The surface of NrdH-redoxin covered by this nanobody spans a stretch of beta sheet, an adjoining loop and the side of a helix. It mixes nonpolar side chains with charged groups and exposed backbone. Every structure and outcome described here is computed, and none has been confirmed by experiment.

The bacterial target has the sequence: MSPPQNVKKPLLSAGNWANQPPAHRVTLLTKDGCHLCEDARAVVTAACRDTGSEFTEVDITTDSALLRDYANYIPVVFVDGAPWDQLRIDEQRLRNMLG

The nanobody begins as: QVQLQESGGGLVQAGGSLRLSCAGSGRSLSRYTLAWFRQAPGKEREFVSSIMYGIDLPVYRDSVKGRFTIARDNAANAVYLQMNSLKPEDTAVYYCAAFEFRDMSAYWGQGTQVTVSS

Residues are numbered sequentially along each chain, without an antibody numbering scheme. Each step mutates the parent sequence, meaning the best design so far. Mutated residues always belong to the nanobody, whose binding loops are CDR1, CDR2 and CDR3.

The first step changes Gly54 to Leu and Val59 to His, both in CDR2. Against the parent sequence, predicted binding is stronger. Gly54 only grazes the target's Leu66, whereas leucine rests against Ala65, Leu66 and Asp69 on the helix. His59 keeps valine's contacts with the target's Arg25 and Asp80 and adds Gly81. The larger side chains plausibly cover more surface, although their contributions cannot be separated. Both are carried forward.

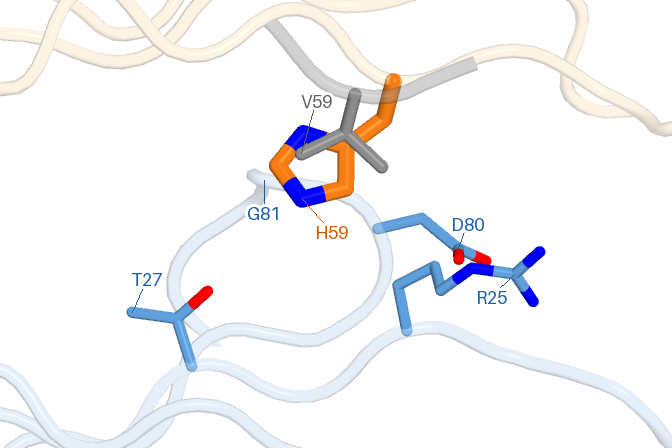
Val59 to His beside the target's Arg25, Asp80 and Gly81, with the old side chain gray, the new one orange and target residues blue. The close-ups each come from a single predicted structure, whose polar contacts are dashed; only those that persist from model to model count as bonds in the text.

The next step changes Thr33 to Ser in CDR1. The model estimates that binding is essentially unchanged. Threonine hydrogen-bonds to the backbone of the target's Gly81, while serine only brushes Phe78, Gly81 and Pro83. That bond appears dispensable here, and the parent sequence stands.

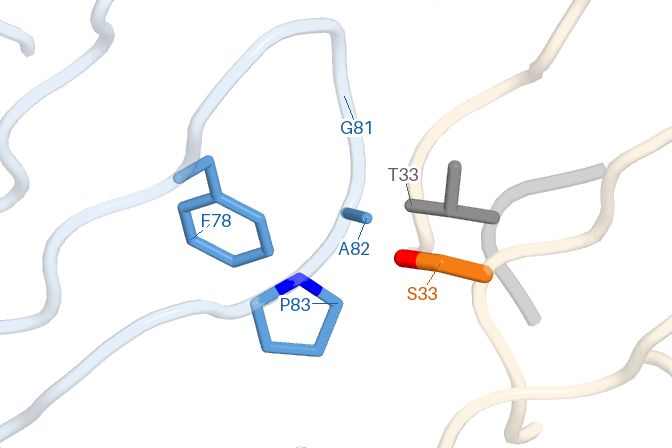
Thr33 to Ser near the target's Phe78, Gly81 and Pro83.

Grafting Thr33 to Ser together with Ala106 to Trp, in CDR3, onto the parent sequence greatly loosens its predicted grip. No reliable complex emerges. Since Ser33 alone is neutral, suspicion falls on tryptophan, which may be too bulky where alanine just reaches the target's Lys9.

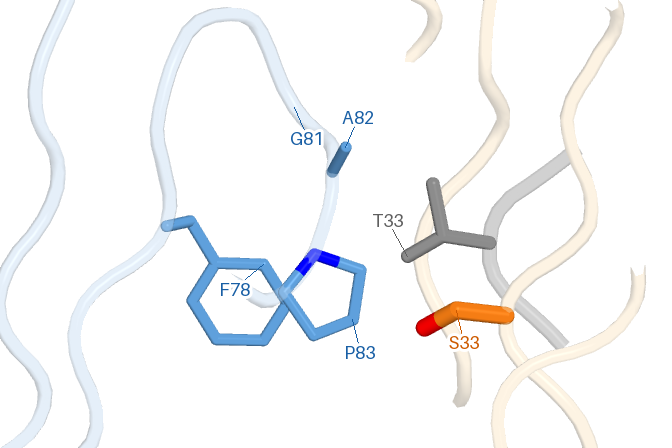
Thr33 to Ser with the target's Phe78, Gly81, Ala82 and Pro83.

The Tyr53 to His variant, in CDR2, is expected to bind much more tightly than the parent sequence. Tyrosine lies against the target's Asp69 and Tyr70 and hydrogen-bonds to Asp69. Histidine keeps that packing and hydrogen-bonds to both. Its compact ring, able to donate and accept hydrogen bonds, seems to suit this polar part of the helix. His53 joins the parent sequence.

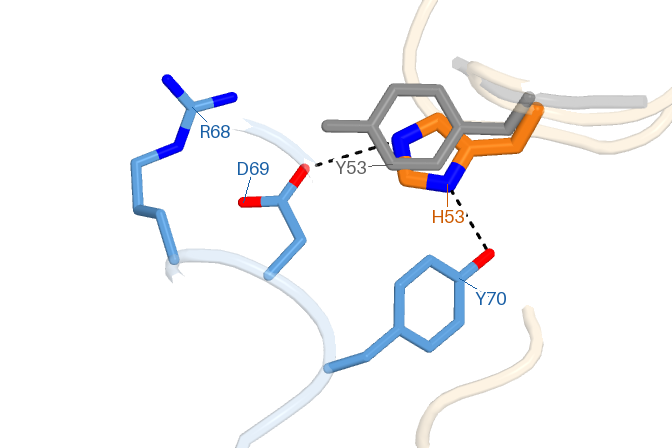
Tyr53 to His beside the target's Arg68, Asp69 and Tyr70.

For Phe101 to Lys in CDR3, the computed outcome is strongly negative for binding. Phenylalanine nestles among the target's Asp69, Tyr70, Tyr73 and Pro83, and its backbone hydrogen-bonds to Gln86. With lysine, the nanobody has no dependable placement. A flexible, charged chain is probably a poor substitute for a flat ring among these tyrosine and proline rings.

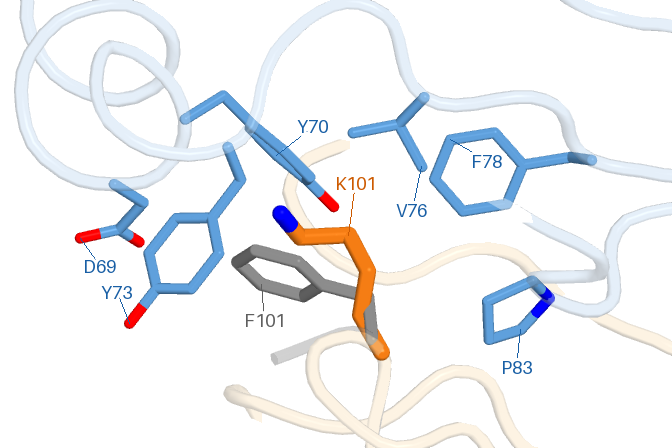
Phe101 to Lys, overlaid on the parent's pose, with the target's Tyr70, Tyr73 and Pro83.

The next step pairs Ser50 to Gly, in CDR2, with Phe101 to Leu. Predicted binding is far weaker than the parent's, and the complex is left uncertain. Glycine lacks the hydroxyl that bonds to the backbone of the target's Asp80, and leucine is nonpolar but has no aromatic face. Either loss could be responsible.

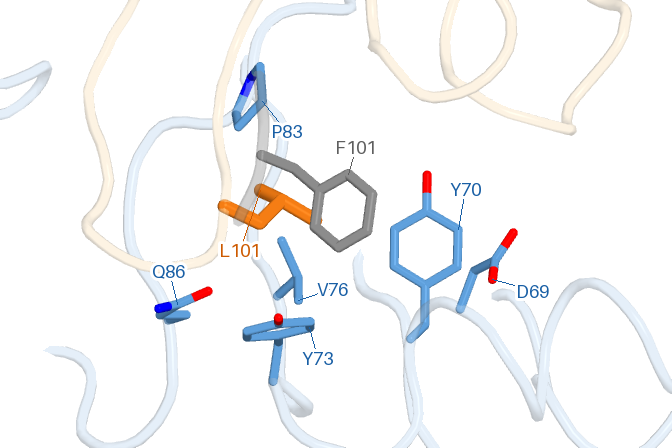
Phe101 to Leu among the target's Tyr70, Tyr73 and Pro83.

Thr33 to Ser returns, now alongside His53. The model again estimates no real change in binding. This time serine preserves the hydrogen bond to the target's Gly81 backbone, so threonine's methyl group seems to add little. The parent sequence keeps Thr33.

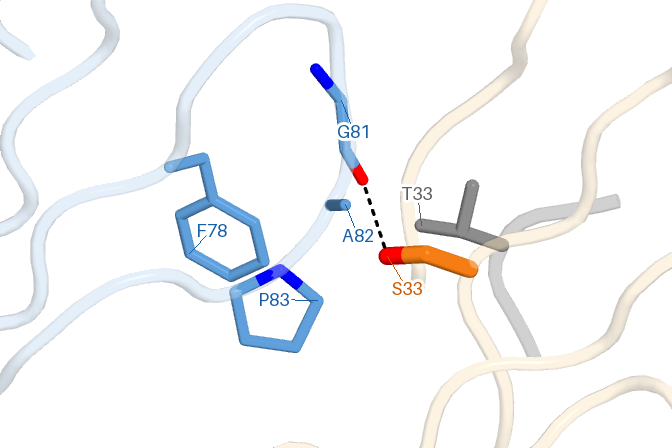
Thr33 to Ser next to the target's Gly81, Ala82 and Pro83.

Introducing Met52 to Phe in CDR2 sharply loosens the predicted grip. Both residues contact the target's Thr27, Phe78 and Gly81, but in the variant the nanobody's His53 loses Asp69 and its Phe47 loses Asp80. A rigid ring may fit less readily than pliable methionine and so displace its neighbors.

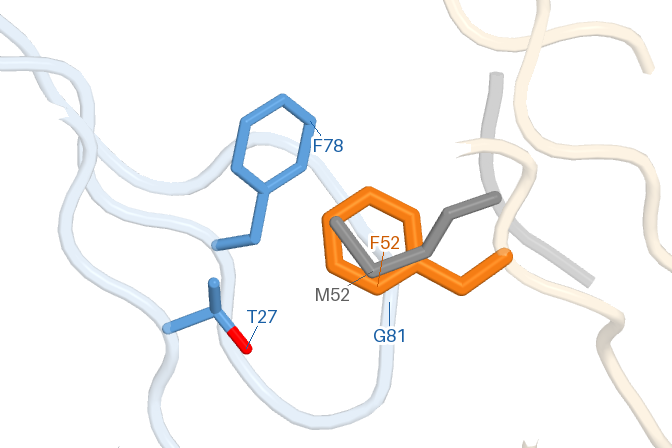
Met52 to Phe against the target's Thr27, Phe78 and Gly81.

A variant combining Met52 to Lys and Leu57 to Glu, both in CDR2, is expected to bind much less tightly. It yields no trustworthy arrangement. Lysine would bring charge to the largely nonpolar spot around the target's Phe78, a likely cost, though glutamate may contribute even where leucine scarcely reaches Thr27.

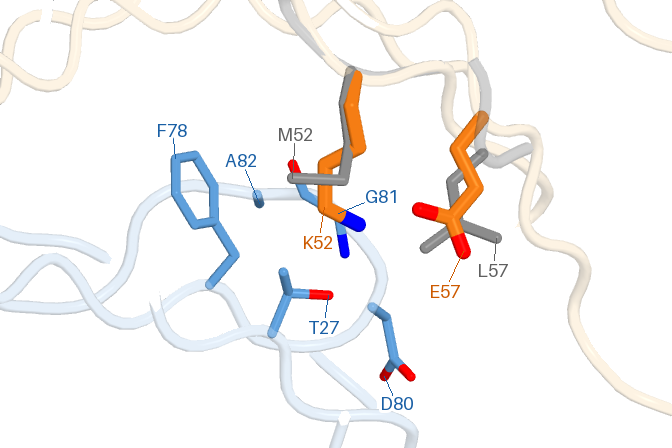
Met52 to Lys and Leu57 to Glu, overlaid on the parent's pose, near the target's Thr27, Phe78 and Gly81.

For His59 to Lys with the CDR3 mutations Ser105 to Asp and Ala106 to Gln, the computed effect on binding is strongly negative. The docking becomes uncertain. Lysine might be repelled by the target's Arg25, though Asp80 is also close. Ser105 touches the target's Lys8 and Ala106 skims Asn6 and Val7, but these contacts identify no single cause.

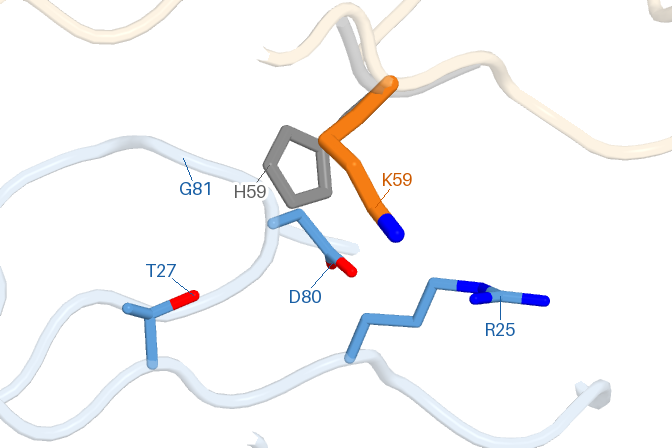
His59 to Lys, overlaid on the parent's pose, with the target's Arg25, Asp80 and Gly81.

Changing Arg102 to Pro in CDR3 makes predicted binding far weaker, with no convincing complex. Arginine forms a salt bridge with the target's Asp69, leans on Tyr73 and makes a backbone hydrogen bond to Gln86. Proline has neither the charge nor a backbone amide hydrogen, and it restricts the loop's shape. Any of these could matter.

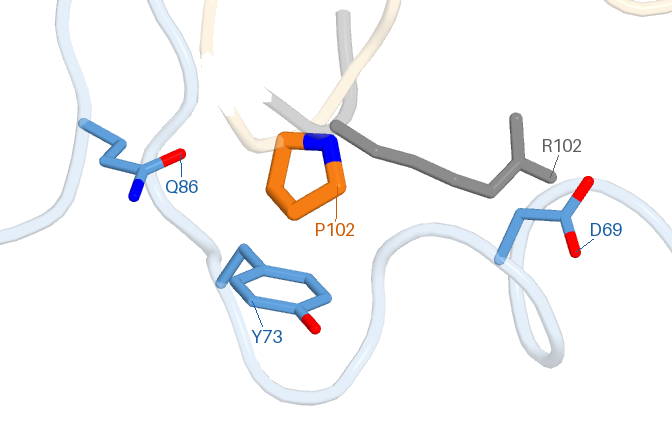
Arg102 to Pro near the target's Asp69, Tyr73 and Gln86.

The following step combines Leu54 to Val, His59 to Tyr and Phe101 to Tyr. The model estimates greatly diminished binding. Val54 trades the target's Ala65 and Asp69 for Leu29, Tyr70 and Phe78. Tyr59 adds hydrogen bonds to Asp80 and the Ala23 backbone but loses Gly81. Tyr101 keeps the ring's packing and bonds to the Asp69 backbone, while the Gln86 bond disappears. The contacts do not readily explain so large a drop, and extra hydrogen bonds evidently guarantee nothing.

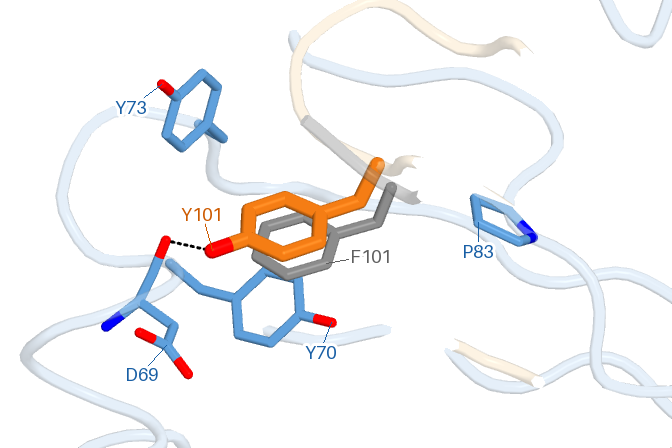
Phe101 to Tyr among the target's Asp69, Tyr70, Tyr73 and Pro83.

Placing Phe99 to Trp and Tyr107 to Pro in CDR3 greatly weakens the predicted hold on the target. No settled binding mode remains. Phe99 sits among the target's Leu11, Trp17, Ala82 and Pro83, and Tyr107 touches Asn6. Tryptophan may crowd its site, or proline may distort the base of the loop.

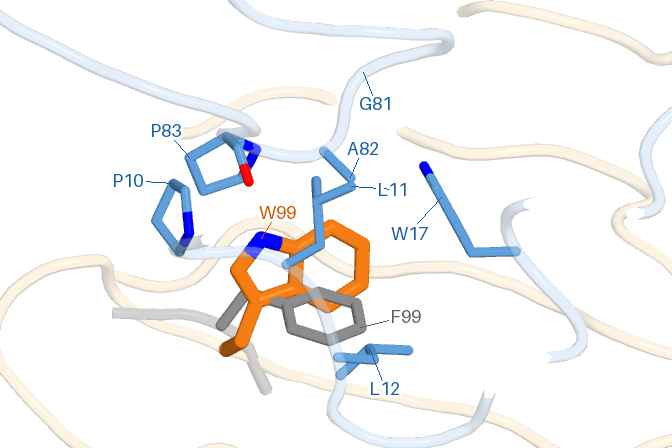
Phe99 to Trp near the target's Leu11, Trp17, Ala82 and Pro83.

The variant with Thr33 to Val, His59 to Asn and Phe101 to Asn is expected to bind far less tightly. Its position on the target is unresolved. Valine cannot make threonine's hydrogen bond to the target's Gly81, and each asparagine replaces a packed ring with a small amide. Losing Phe101 is a plausible cause, but it is not isolated here.

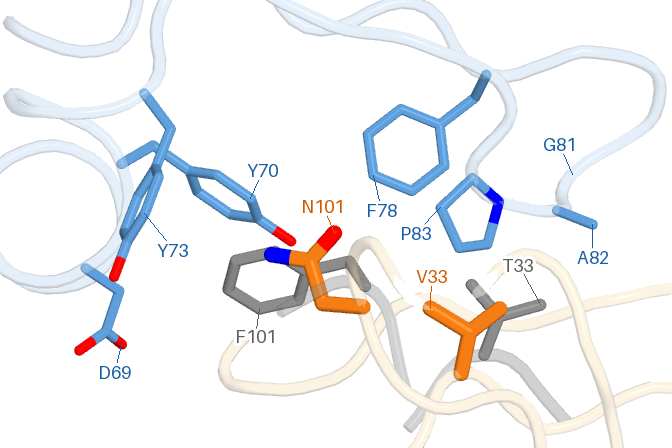
Phe101 to Asn and Thr33 to Val, with the target's Tyr70, Tyr73, Gly81 and Pro83.

For Ile55 to Tyr in CDR2, together with Phe101 to Ser and Arg102 to Tyr, the computed outcome is heavily unfavorable for binding. No credible complex forms. Tyr55 adds bulk where isoleucine meets the target's Leu29 and Leu66, while the other mutations remove both the ring beside Tyr70 and the salt bridge to Asp69. The damage may well be shared.

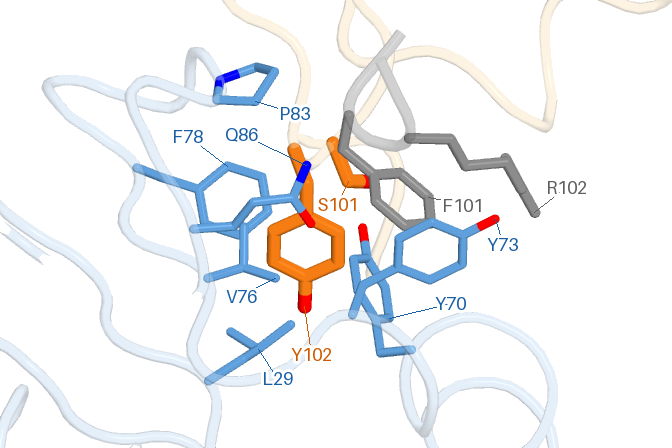
Phe101 to Ser and Arg102 to Tyr, overlaid on the parent's pose, near the target's Tyr70, Tyr73 and Pro83.

With Met52 to Thr alone, predicted binding is far weaker than the parent's, and the pose is unreliable. Short, branched threonine probably cannot span the target's Thr27, Phe78 and Gly81. Taken with the phenylalanine result, this suggests a need for both length and flexibility.

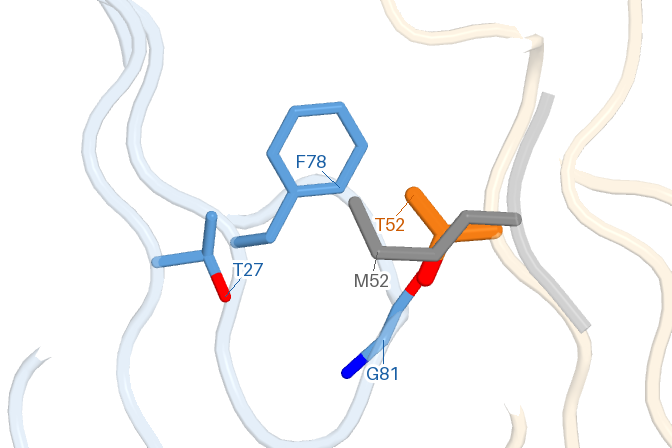
Met52 to Thr beside the target's Thr27, Phe78 and Gly81.

The next step combines Thr33 to Ser, Ile55 to Leu and Phe99 to Gln. The model estimates improved binding. Ser33 retains the bond to the target's Gly81, and Leu55 keeps Leu66 while exchanging Leu29 for Val58. Gln99 gives up Trp17 and Ala82, packs against Pro10, Leu11 and Pro83, and hydrogen-bonds to the backbone of Lys9 and Leu11. Its amide may help secure the target's N-terminal segment, where the nanobody's framework also gains contacts. Because Ser33 alone is neutral, the gain probably involves Leu55, Gln99 or both. All three enter the parent sequence.

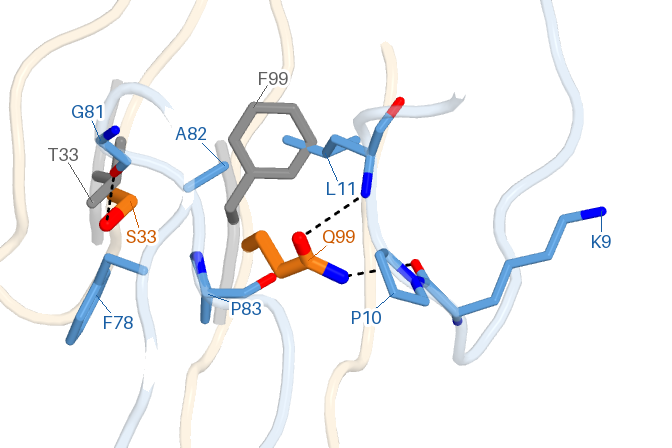
Phe99 to Gln and Thr33 to Ser, with the target's Lys9, Leu11, Gly81 and Pro83.

Grafting Leu57 to Gln, His59 to Leu and Phe101 to Gln onto this parent sequence greatly loosens its predicted grip. The partners find no clear fit. Leu57 has no lasting target contact, so losing the rings of His59, beside the target's Arg25 and Asp80, and Phe101, among its tyrosines, is the likelier explanation.

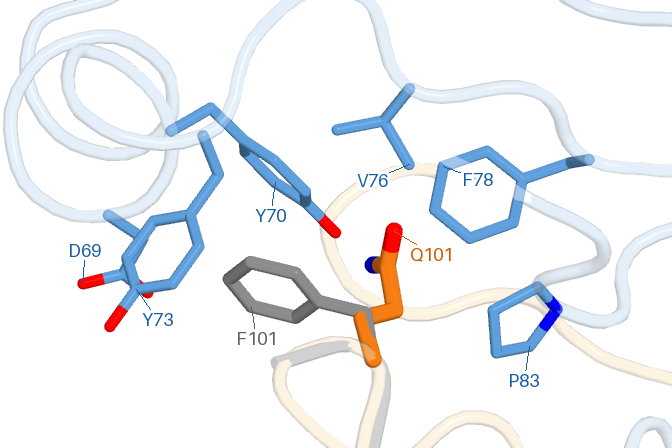
Phe101 to Gln, overlaid on the parent's pose, among the target's Tyr70, Tyr73 and Pro83.

The best design therefore carries Ser33, His53, Leu54, Leu55, His59 and Gln99. Its interface is modeled with confidence, and it is predicted to bind much more strongly than the starting nanobody.

Its sequence is: QVQLQESGGGLVQAGGSLRLSCAGSGRSLSRYSLAWFRQAPGKEREFVSSIMHLLDLPHYRDSVKGRFTIARDNAANAVYLQMNSLKPEDTAVYYCAAQEFRDMSAYWGQGTQVTVSS

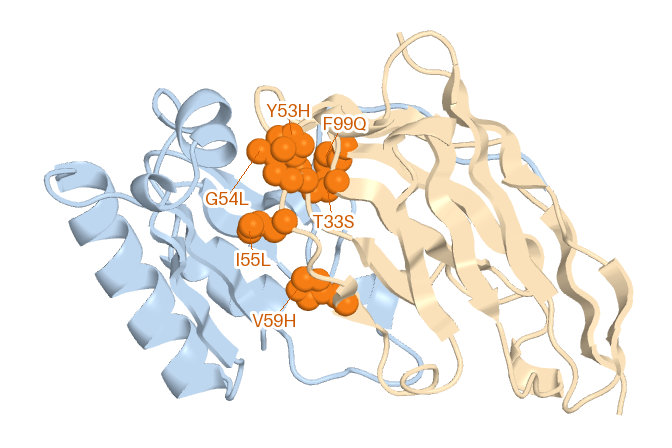
The final complex, with the target pale blue, the nanobody pale orange and side chains that differ from the start as orange spheres.

Against this target, the predictions favor a long, flexible, nonpolar methionine at nanobody position 52 over the target's Thr27 and Phe78, and phenylalanine at 101 among Tyr70, Tyr73 and Pro83. On the helix, they favor histidine at 53 for hydrogen bonding and arginine at 102 opposite Asp69. A small hydroxyl residue, serine or threonine, serves at 33 beside Gly81.

Leucines at 54 and 55 near the target's Leu66, histidine at 59 near Arg25 and Asp80, and glutamine at 99 along the N-terminal backbone are also favored, though each is supported only in combination. The predictions argue against a rigid ring or short branched residue at 52, lysine at 101, proline at 102 and probably bulk at 106. Every variant that replaces Phe101 fares much worse, so that ring is best left in place.